A nanobody against a Chlamydomonas LSM domain-containing protein

The target is an LSM domain-containing protein from Chlamydomonas: MDSINAVKKLLYRHLKVTLTDGRTVYGDFLSVDVQGAIVIGNAHEEVLTSSGNVEKRNMGMVLVPKSFQKKVELQGTLEEKLRLAAAVS

The starting nanobody, numbered sequentially along the chain, is: QVQLQESGGGLVQAGGSLRLSCAASGSTFGIRIMGWYRQAPGKQRELVAAINIDGSTYYANSVKGRFTISRDNAANTVYLQMNSLKPEDTAVYYCNVLKYSGGELGKNYWGQGTQVTVSS

Predicted complex (target, then binder):
């Protein structure tokens, strides 16, 4: 149960959600409903500019319907990811 | 569109309490999440608390145990009860709602902000 709780802590804190239209949203996990819609707080989008730089666009809260979710990834430091991998193994 | 009206800010002594209110009007069907952000001078805006339409809540670690968020779904109004206030809580507090009507990402709406000042 400790490894599941550790994963839940990381998932509930920082997520990267890739949308079906290619956009990527980062932020803190707030909720998921029974339909699979995810709400993210302190949300921002990263946009690659024509000059090759990455620009952050703050979005407040974002609701992503399940059908719009291409990929959902844990965002964490290397230390957090290594601790998670050790706990799951 | 959604218009948000905050109230309840002001000056308070450390250890005191304030209750913020935010009423949503206009096209309010589909409001899923209501919440409060704050921004202190020279700092980035941060999520303080949020409440889903089903009543589930989120709190920033810095306010857990001191602040309580609640909502009246029929009135489209969100409240933030702020207890045991500290000078570090001084900021402009912004009401924020997330509206979702299906098929696309939800949309954010923001209030004009209400100043909260906590003197030592």
């Amino acid at each position: 149960m400790d490894s599941i709780n550790a994963v839940k802590k990381l998932l509930y804190r920082h997520l990267k959600v890739t949308l079906t239209d290619g956009r990527t949203v980062y932020g803190d996990f707030l909720s998921v409903d029974v339909q699979g819609a995810i709400v993210i707080g302190n949300a921002h989008e990263e946009v690659l500019t024509s000059s090759g730089n990455v620009e952050k666009r703050n979005m407040g809260m974002v609701l992503v319907p399940k059908s719009f979710q291409k990929k959902v990834e844990l965002q964490g430091t290397l230390e957090e990811k290594l601790r998670l991998a050790a706990a799951v193994s | 569109q959604v218009q948000l009206q905050e109230s309840g800010g002001g000056l308070v002594q450390a250890g005191g309490s304030l209750r913020l209110s935010c009423a949503a009007s206009g096209s309010t069907f589909g409001i899923r999440i209501m919440g409060w952000y704050r921004q202190a001078p020279g700092k980035q805006r941060e999520l303080v608390a949020a409440i889903n339409i089903d009543g589930s809540t989120y709190y920033a670690n810095s306010v857990k145990g001191r602040f309580t968020i609640s909502r009246d779904n029929a009135a489209n109004t969100v409240y933030l009860q702020m207890n045991s206030l500290k000078p570090e809580d001084t900021a402009v507090y912004y009401c924020n709602v997330l509206k979702y009507s299906g098929g696309e990402l939800g949309k954010n709406y923001w209030g004009q902000g209400t100043q909260v000042t906590v003197s030592s």

Every structure and outcome here comes from prediction, and none from measurement.

Step 1. We begin with p.Ala50Phe in CDR2 of the starting nanobody, our first parent sequence. Ala50 only grazes the target's Leu30 and Met61. Predicted affinity decreases sharply, and no reliable binding arrangement emerges. The likely reason is space: a gap that accommodates a methyl group need not admit a whole ring, however hydrophobic its walls.

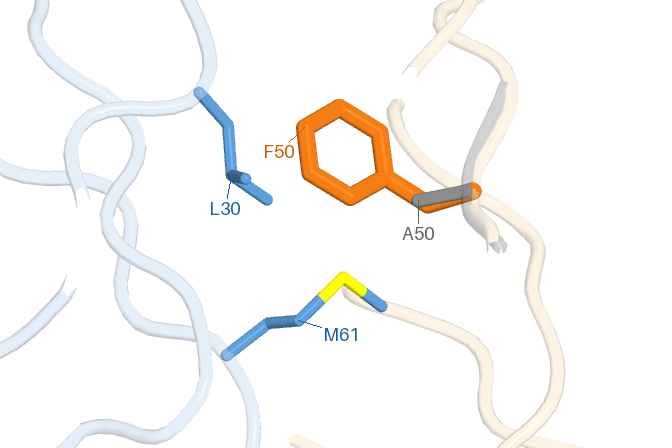
p.Ala50Phe overlaid on the parent's pose near Leu30 and Met61, with the old side chain gray, the new one orange and target residues blue. Here and below, any dashes link polar atoms that lie close in one sampled model; the discussion ignores those that don't recur across predictions.

Step 2. Next comes p.Tyr100Trp in CDR3, where the tyrosine rests against the target's Leu63 and Pro65. Predicted affinity is essentially unchanged. Tryptophan lies on the same two residues, which suggests that either aromatic face covers this nonpolar patch adequately. We keep the parent sequence.

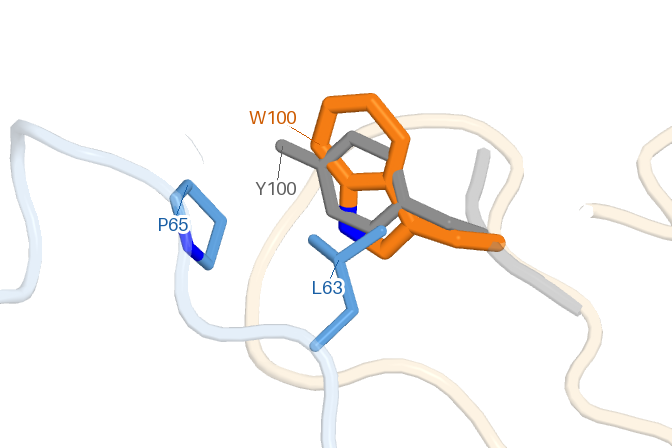
p.Tyr100Trp beside target Leu63 and Pro65.

Step 3. Three replacements arrive together: p.Tyr58Phe and p.Tyr59Arg in CDR2, and p.Val97Gln in CDR3. Tyr58 leans on target Leu30, Tyr59 has no consistent partner, and Val97 brushes target Met61. The variant scores far below the parent sequence and cannot be placed with confidence. The lost hydroxyl, the added charge or a polar group disturbing the nanobody's core could each be responsible.

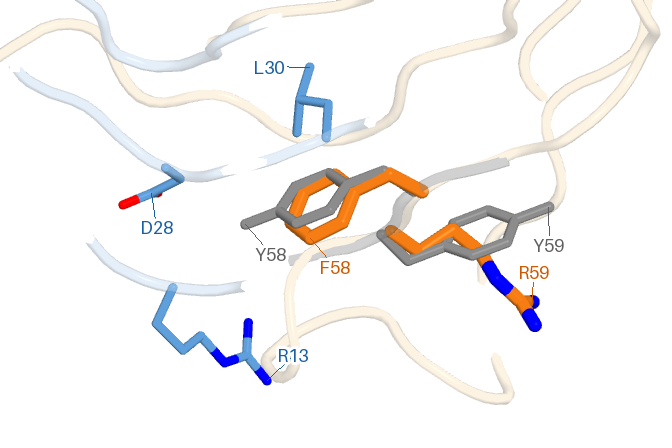
p.Tyr58Phe and p.Tyr59Arg overlaid on the parent's pose, with target Arg13, Asp28 and Leu30.

Step 4. Now consider p.Leu98Val. This CDR3 leucine lies across three consecutive residues of a target strand: Met61, Val62 and Leu63. Predicted affinity is much lower, and the complex has no dependable pose. Valine is hydrophobic too, but it is shorter and branches next to the backbone, so it probably cannot fill the same space.

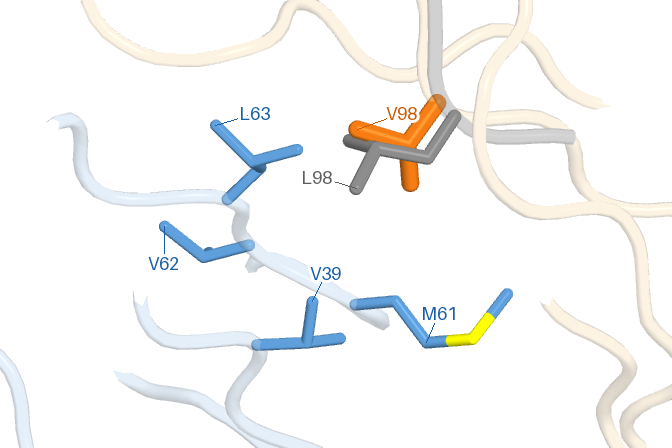
p.Leu98Val with target Val39, Met61, Val62 and Leu63.

Step 5. We combine p.Ala50Leu, p.Leu98Lys and p.Tyr100Leu. On the target, Ala50 just reaches Leu30 and Met61, Leu98 covers Met61 through Leu63, and Tyr100 meets Leu63 and Pro65. The combination comes out far behind in the prediction, without a trustworthy pose. Burying a lysine's charge on a nonpolar surface is a plausible cost, though crowding at position 50 or the missing ring at 100 could also contribute.

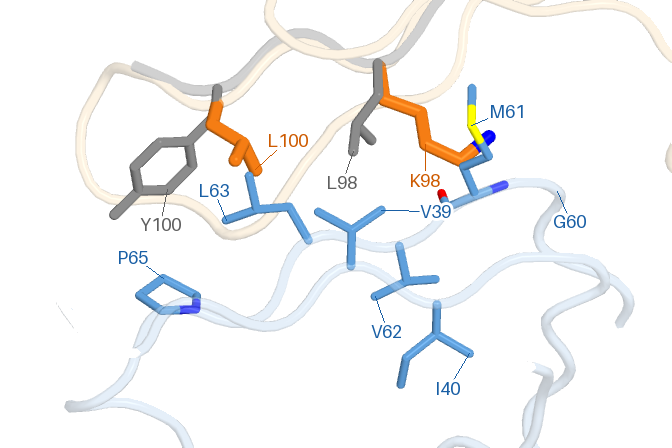
p.Tyr100Leu and p.Leu98Lys overlaid on the parent's pose, near target Val39, Met61, Leu63 and Pro65.

Step 6. With p.Ser101Leu we change a CDR3 residue that has no lasting contact with the target. The variant scores about level with the parent sequence and is not retained. Leucine finds no partner either, and extra hydrophobic surface presumably offers little when there is nothing to bury it against.

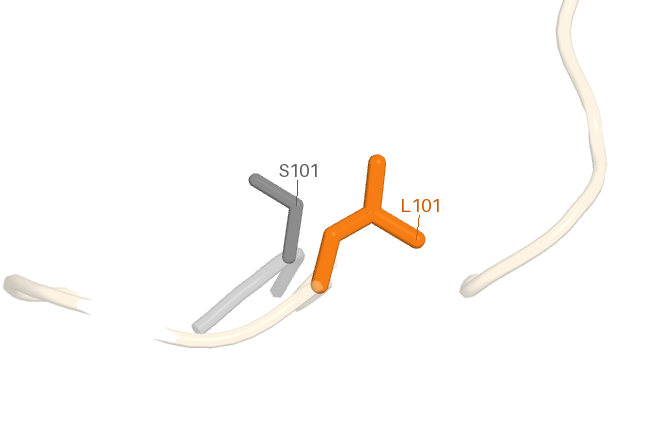
p.Ser101Leu, with no target residue near enough to draw.

Step 7. This step joins p.Asn96Val, p.Tyr100Trp and p.Glu104Ser, all in CDR3. Asn96 sits against target Met61, Tyr100 against Leu63 and Pro65, and Glu104 skims Pro65. Predicted affinity increases, and all three enter the parent sequence. Val96 and Trp100 keep their predecessors' partners, while Ser104 lightly touches target Leu63, Pro65 and Phe68. Valine may suit a methionine neighbor better than an amide does, and serine removes a charge beside a nonpolar patch. Tryptophan made little difference alone, but we cannot divide the credit here.

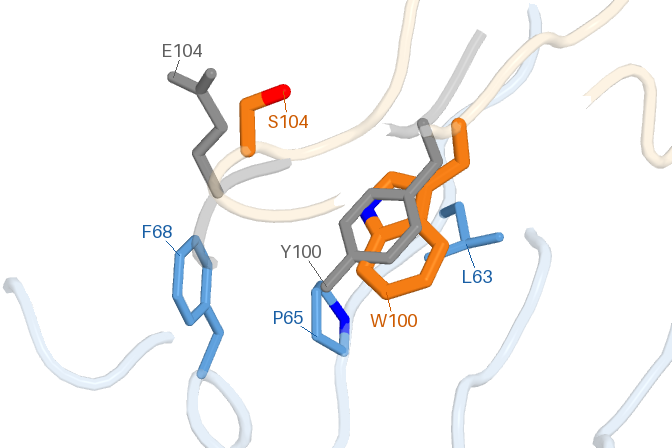
p.Tyr100Trp and p.Glu104Ser near target Leu63, Pro65 and Phe68.

Step 8. In p.Asn108Gly, the CDR3 asparagine being replaced rests on target Met61 and hydrogen-bonds to its backbone. Predicted affinity holds steady, so Asn108 stays. Glycine bonds to Met61 through its own backbone. Elsewhere, the nanobody's Arg32, Ile33 and Leu98 gain packing on target Asp33, Leu30 and Val62, respectively, while Trp100 leaves Pro65. The side chain at 108 seems dispensable when the main chain can supply the bond.

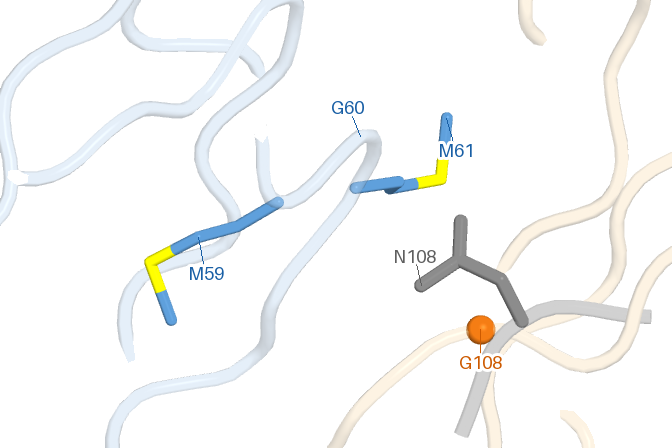
p.Asn108Gly alongside target Met59, Gly60 and Met61.

Step 9. We turn to p.Tyr58Arg. In the current parent sequence, Tyr58 both lies on target Leu30 and hydrogen-bonds to Asp28. The replacement is predicted to diminish binding greatly, leaving the pose uncertain. Arginine might look like a natural partner for an aspartate, but tyrosine offers a rigid ring for the leucine as well as a polar tip, and a flexible charged chain probably cannot do both jobs.

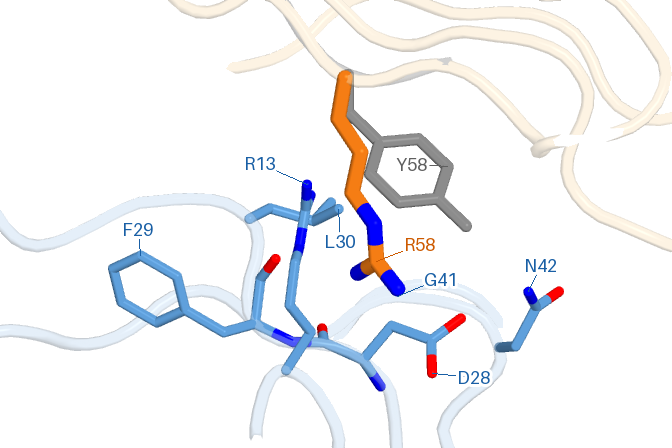
p.Tyr58Arg overlaid on the parent's pose, near target Arg13, Asp28, Leu30 and Asn42.

Step 10. The replacement p.Gly106Asp falls in CDR3, where the glycine makes only glancing contact with target Leu63. Predicted affinity is far lower, and no convincing complex forms. Such a faint contact does not explain the loss by itself. The loop may need glycine's backbone freedom, or there may be no room for a charged side chain so near the target strand.

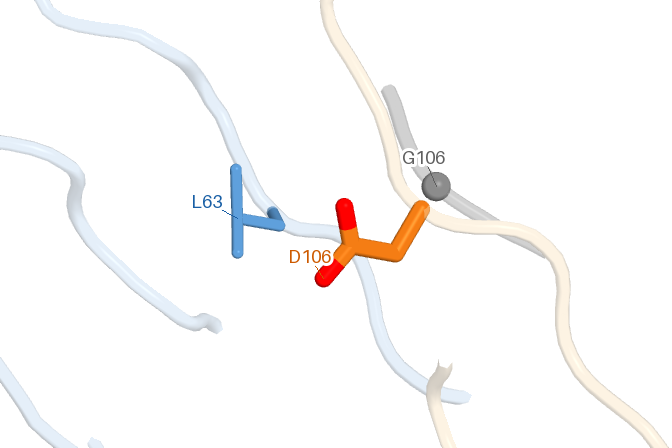
p.Gly106Asp overlaid on the parent's pose next to target Leu63.

Step 11. Back in CDR2, p.Asn52Lys replaces a residue that hydrogen-bonds to target Ser31. The prediction is roughly a tie, and the parent sequence stands. Lysine packs against Ser31 without that bond, so the bond appears to be replaceable by simple contact.

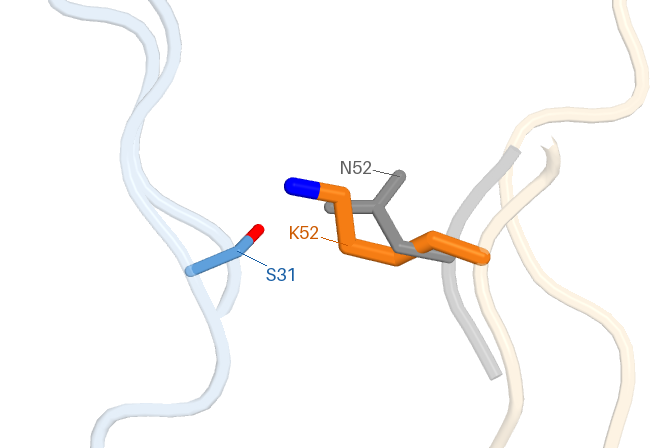
p.Asn52Lys next to target Ser31.

Step 12. At the same position, p.Asn52Met again replaces the asparagine bonded to target Ser31. This variant scores above the parent sequence and takes its place. Methionine rests against Ser31, much as lysine did, so the contacts alone do not separate them. Perhaps a long, uncharged chain supplies the packing without the cost of drawing a charge out of water.

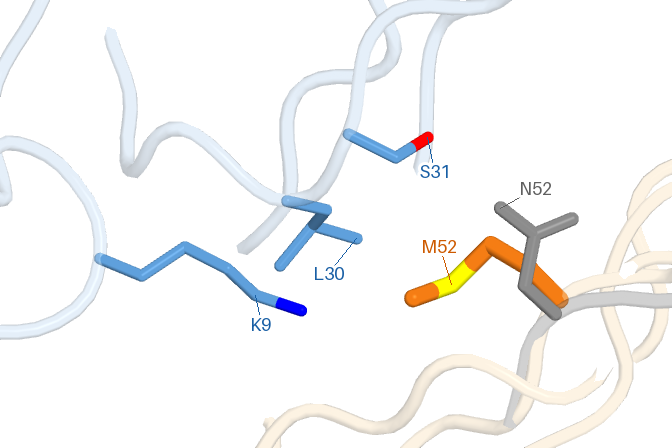
p.Asn52Met with target Lys9, Leu30 and Ser31.

Step 13. With p.Leu98Ile we swap a leucine, now touching target Met61 and Leu63, for its isomer. Predicted affinity decreases steeply. Yet isoleucine reaches both residues and Val62 too. The backbone bond to target Leu63 passes from the nanobody's Leu105 to Gly106, Ser104 settles on target Phe68, and Asn108 adds a bond to the backbone of target Met59. These contacts do not account for the drop. Like valine, isoleucine branches beside the backbone, which may distort how CDR3 sits.

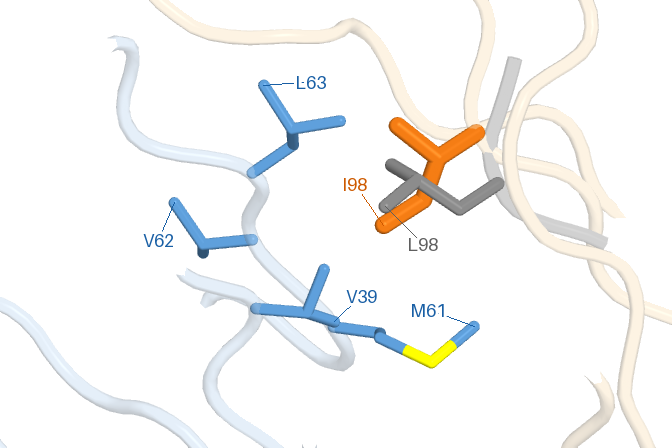
p.Leu98Ile with target Val39, Met61, Val62 and Leu63.

Step 14. Further along CDR3 is p.Leu105Phe. The leucine nestles among target Leu19, Val62, Val64 and Phe68, and forms a backbone hydrogen bond with Leu63. Predicted affinity hardly moves, and we keep leucine. Phenylalanine preserves the bond and the contacts with Leu19 and Val62, but trades Val64 and Phe68 for Arg23 and Met59. The nanobody's Ile33 and Met52 also reach target Leu30, Met52 leaves Ser31, and Tyr58 packs on Asp28. The exchanges apparently balance out.

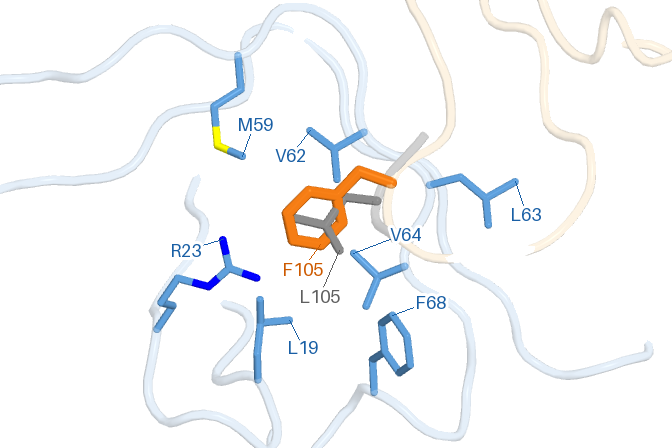
p.Leu105Phe among target Leu19, Arg23, Met59, Val62, Val64 and Phe68.

Step 15. Here we have p.Ser56Arg in CDR2 with p.Leu98Phe and p.Ser104Asp in CDR3. Ser56 has no regular partner, Leu98 contacts target Met61 and Leu63, and Ser104 grazes Leu63, Pro65 and Phe68. The trio scores far below the parent sequence and yields no credible pose. Given the sensitivity of position 98, the ring is a reasonable suspect, but neither new charge can be ruled out.

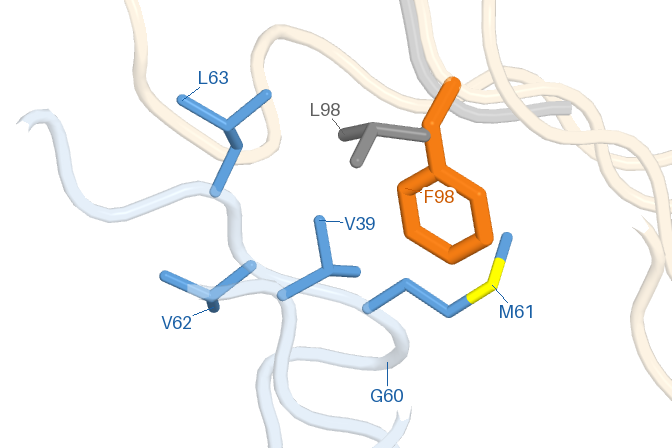
p.Leu98Phe overlaid on the parent's pose, near target Val39, Met61, Val62 and Leu63.

Step 16. In CDR1, p.Ile33Val trims one carbon from a side chain lying against target Val39 and Met61. The replacement is predicted to boost binding and joins the parent sequence. Valine keeps both partners, while the nanobody's Met52 gains target Leu30 and Leu98 regains Val62. A smaller residue here may let the neighboring surfaces settle closer together.

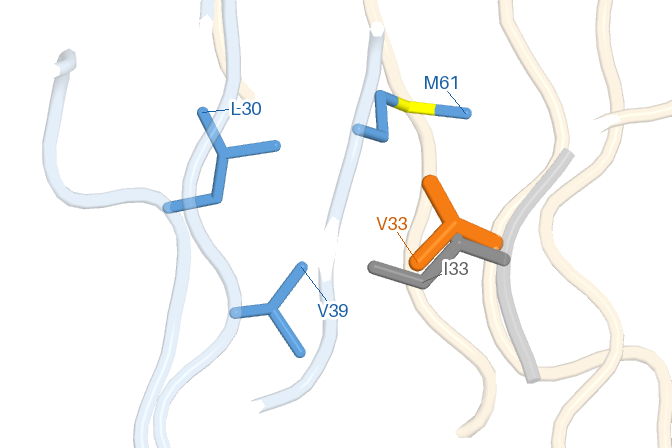
p.Ile33Val with target Leu30, Val39 and Met61.

Step 17. Staying at that position, p.Val33Tyr replaces the valine touching target Val39 and Met61. The variant comes out far behind in the prediction. Tyrosine retains those contacts and even hydrogen-bonds to target Ser31, but the nanobody's Tyr37 loses Met61 and Leu98 loses Val62. The backbone bond to target Leu63 again shifts from Leu105 to Gly106, and Asn108 bonds to the backbone of target Met59. The bulky ring probably wedges the central packing apart.

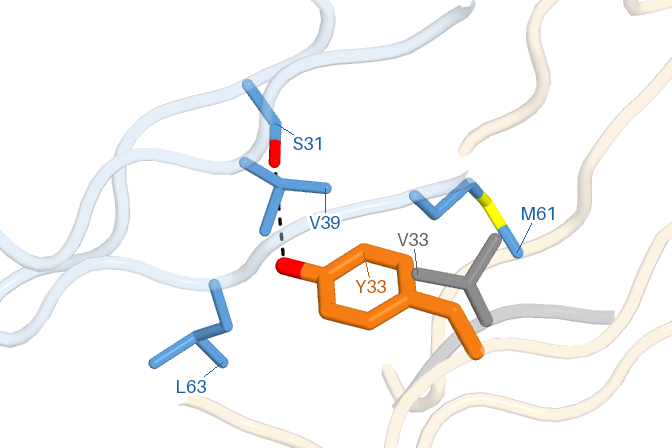
p.Val33Tyr with target Ser31, Val39, Met61 and Leu63.

Step 18. We group p.Val33Ser, p.Ser104Gly and p.Asn108Arg. On the target, Val33 meets Val39 and Met61, Ser104 skims Leu63, Pro65 and Phe68, and Asn108 lies on Met61 and bonds to its backbone. Predicted affinity is much lower, with no well-supported pose. Serine may give up hydrophobic contact, glycine may loosen the loop, and arginine may crowd the strand; this variant cannot distinguish among them.

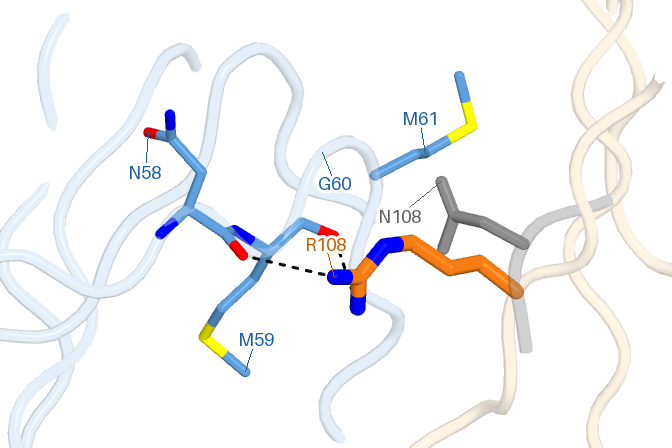
p.Asn108Arg near target Asn58, Met59, Gly60 and Met61.

Step 19. This step brings together p.Ser104Arg, p.Leu105Met and p.Asn108Gly. Ser104 brushes target Leu63, Pro65 and Phe68; Leu105 contacts Leu19, Val62, Val64 and Phe68 and bonds to the Leu63 backbone; Asn108 touches and bonds to Met61. Predicted affinity decreases, so none is kept. Arg104 grazes only Leu63 and Pro65, Gly108 makes a backbone bond with Met61, and Met105 adds target Met59 but cedes the Leu63 bond to Gly106. In CDR2, Met52 loses target Leu30 and Tyr58 loses its bond to Asp28. Gly108 was neutral in an earlier parent sequence, so the other two replacements, or the combination, are likelier causes.

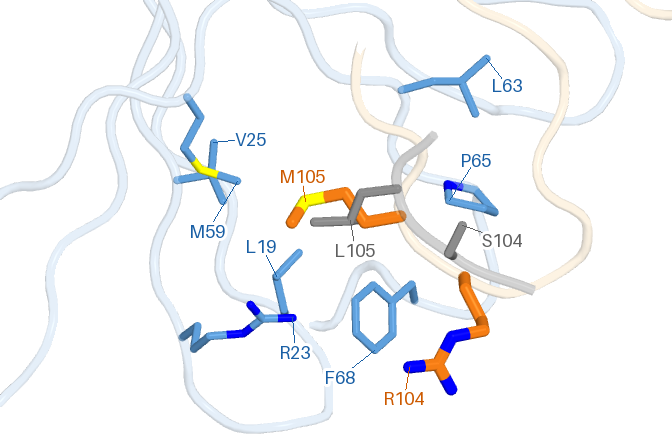
p.Leu105Met and p.Ser104Arg near target Leu19, Met59, Leu63, Pro65 and Phe68.

The best design overall is the one from step 16, carrying p.Ile33Val, p.Asn52Met, p.Asn96Val, p.Tyr100Trp and p.Glu104Ser. Its predicted affinity is far higher than the starting nanobody's, although the modelled interface is only moderately certain.

Its sequence is: QVQLQESGGGLVQAGGSLRLSCAASGSTFGIRVMGWYRQAPGKQRELVAAIMIDGSTYYANSVKGRFTISRDNAANTVYLQMNSLKPEDTAVYYCVVLKWSGGSLGKNYWGQGTQVTVSS

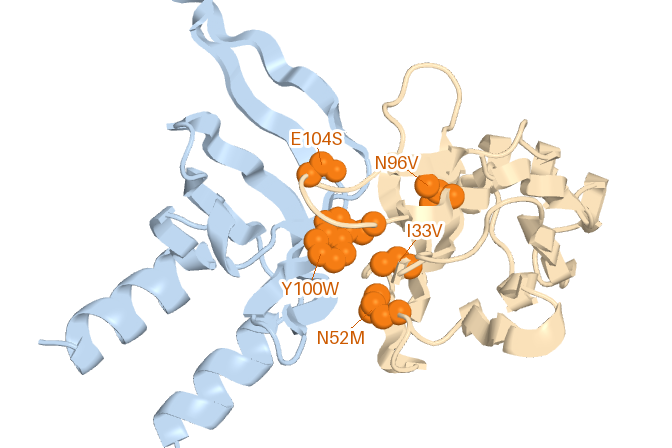
The whole final complex, with the target pale blue, the nanobody pale orange and the side chains that differ from the start as orange spheres.

So what does this target want? The predictions favor closely fitted hydrophobic side chains around its Met61, Val62 and Leu63. On the nanobody, that means leucine specifically at 98, a compact valine at 33, and valine at 96, though that last replacement was never tested alone. Position 100 takes tyrosine or tryptophan over target Leu63 and Pro65, and position 105 takes leucine or phenylalanine against target Leu19 and Val62. Near target Leu30 and Ser31, the favored residues are methionine at 52 and tyrosine at 58.

Polar contacts frame this core in the modelled complex. The nanobody's Leu105 and Asn108 bond to the backbone of the target strand, with glycine also tolerated at 108. Arg32 forms a salt bridge with target Asp33, and framework residues Tyr37 and Leu47 bond to target Asn42 while packing on Met61 and Leu30, respectively; these three were never varied.

The predictions disfavor large rings at 33 and 50, valine or isoleucine at 98, arginine at 58 and aspartate in place of Gly106. Above all, they favor side chains shaped to the available space, since an added contact or hydrogen bond can accompany a much lower predicted affinity.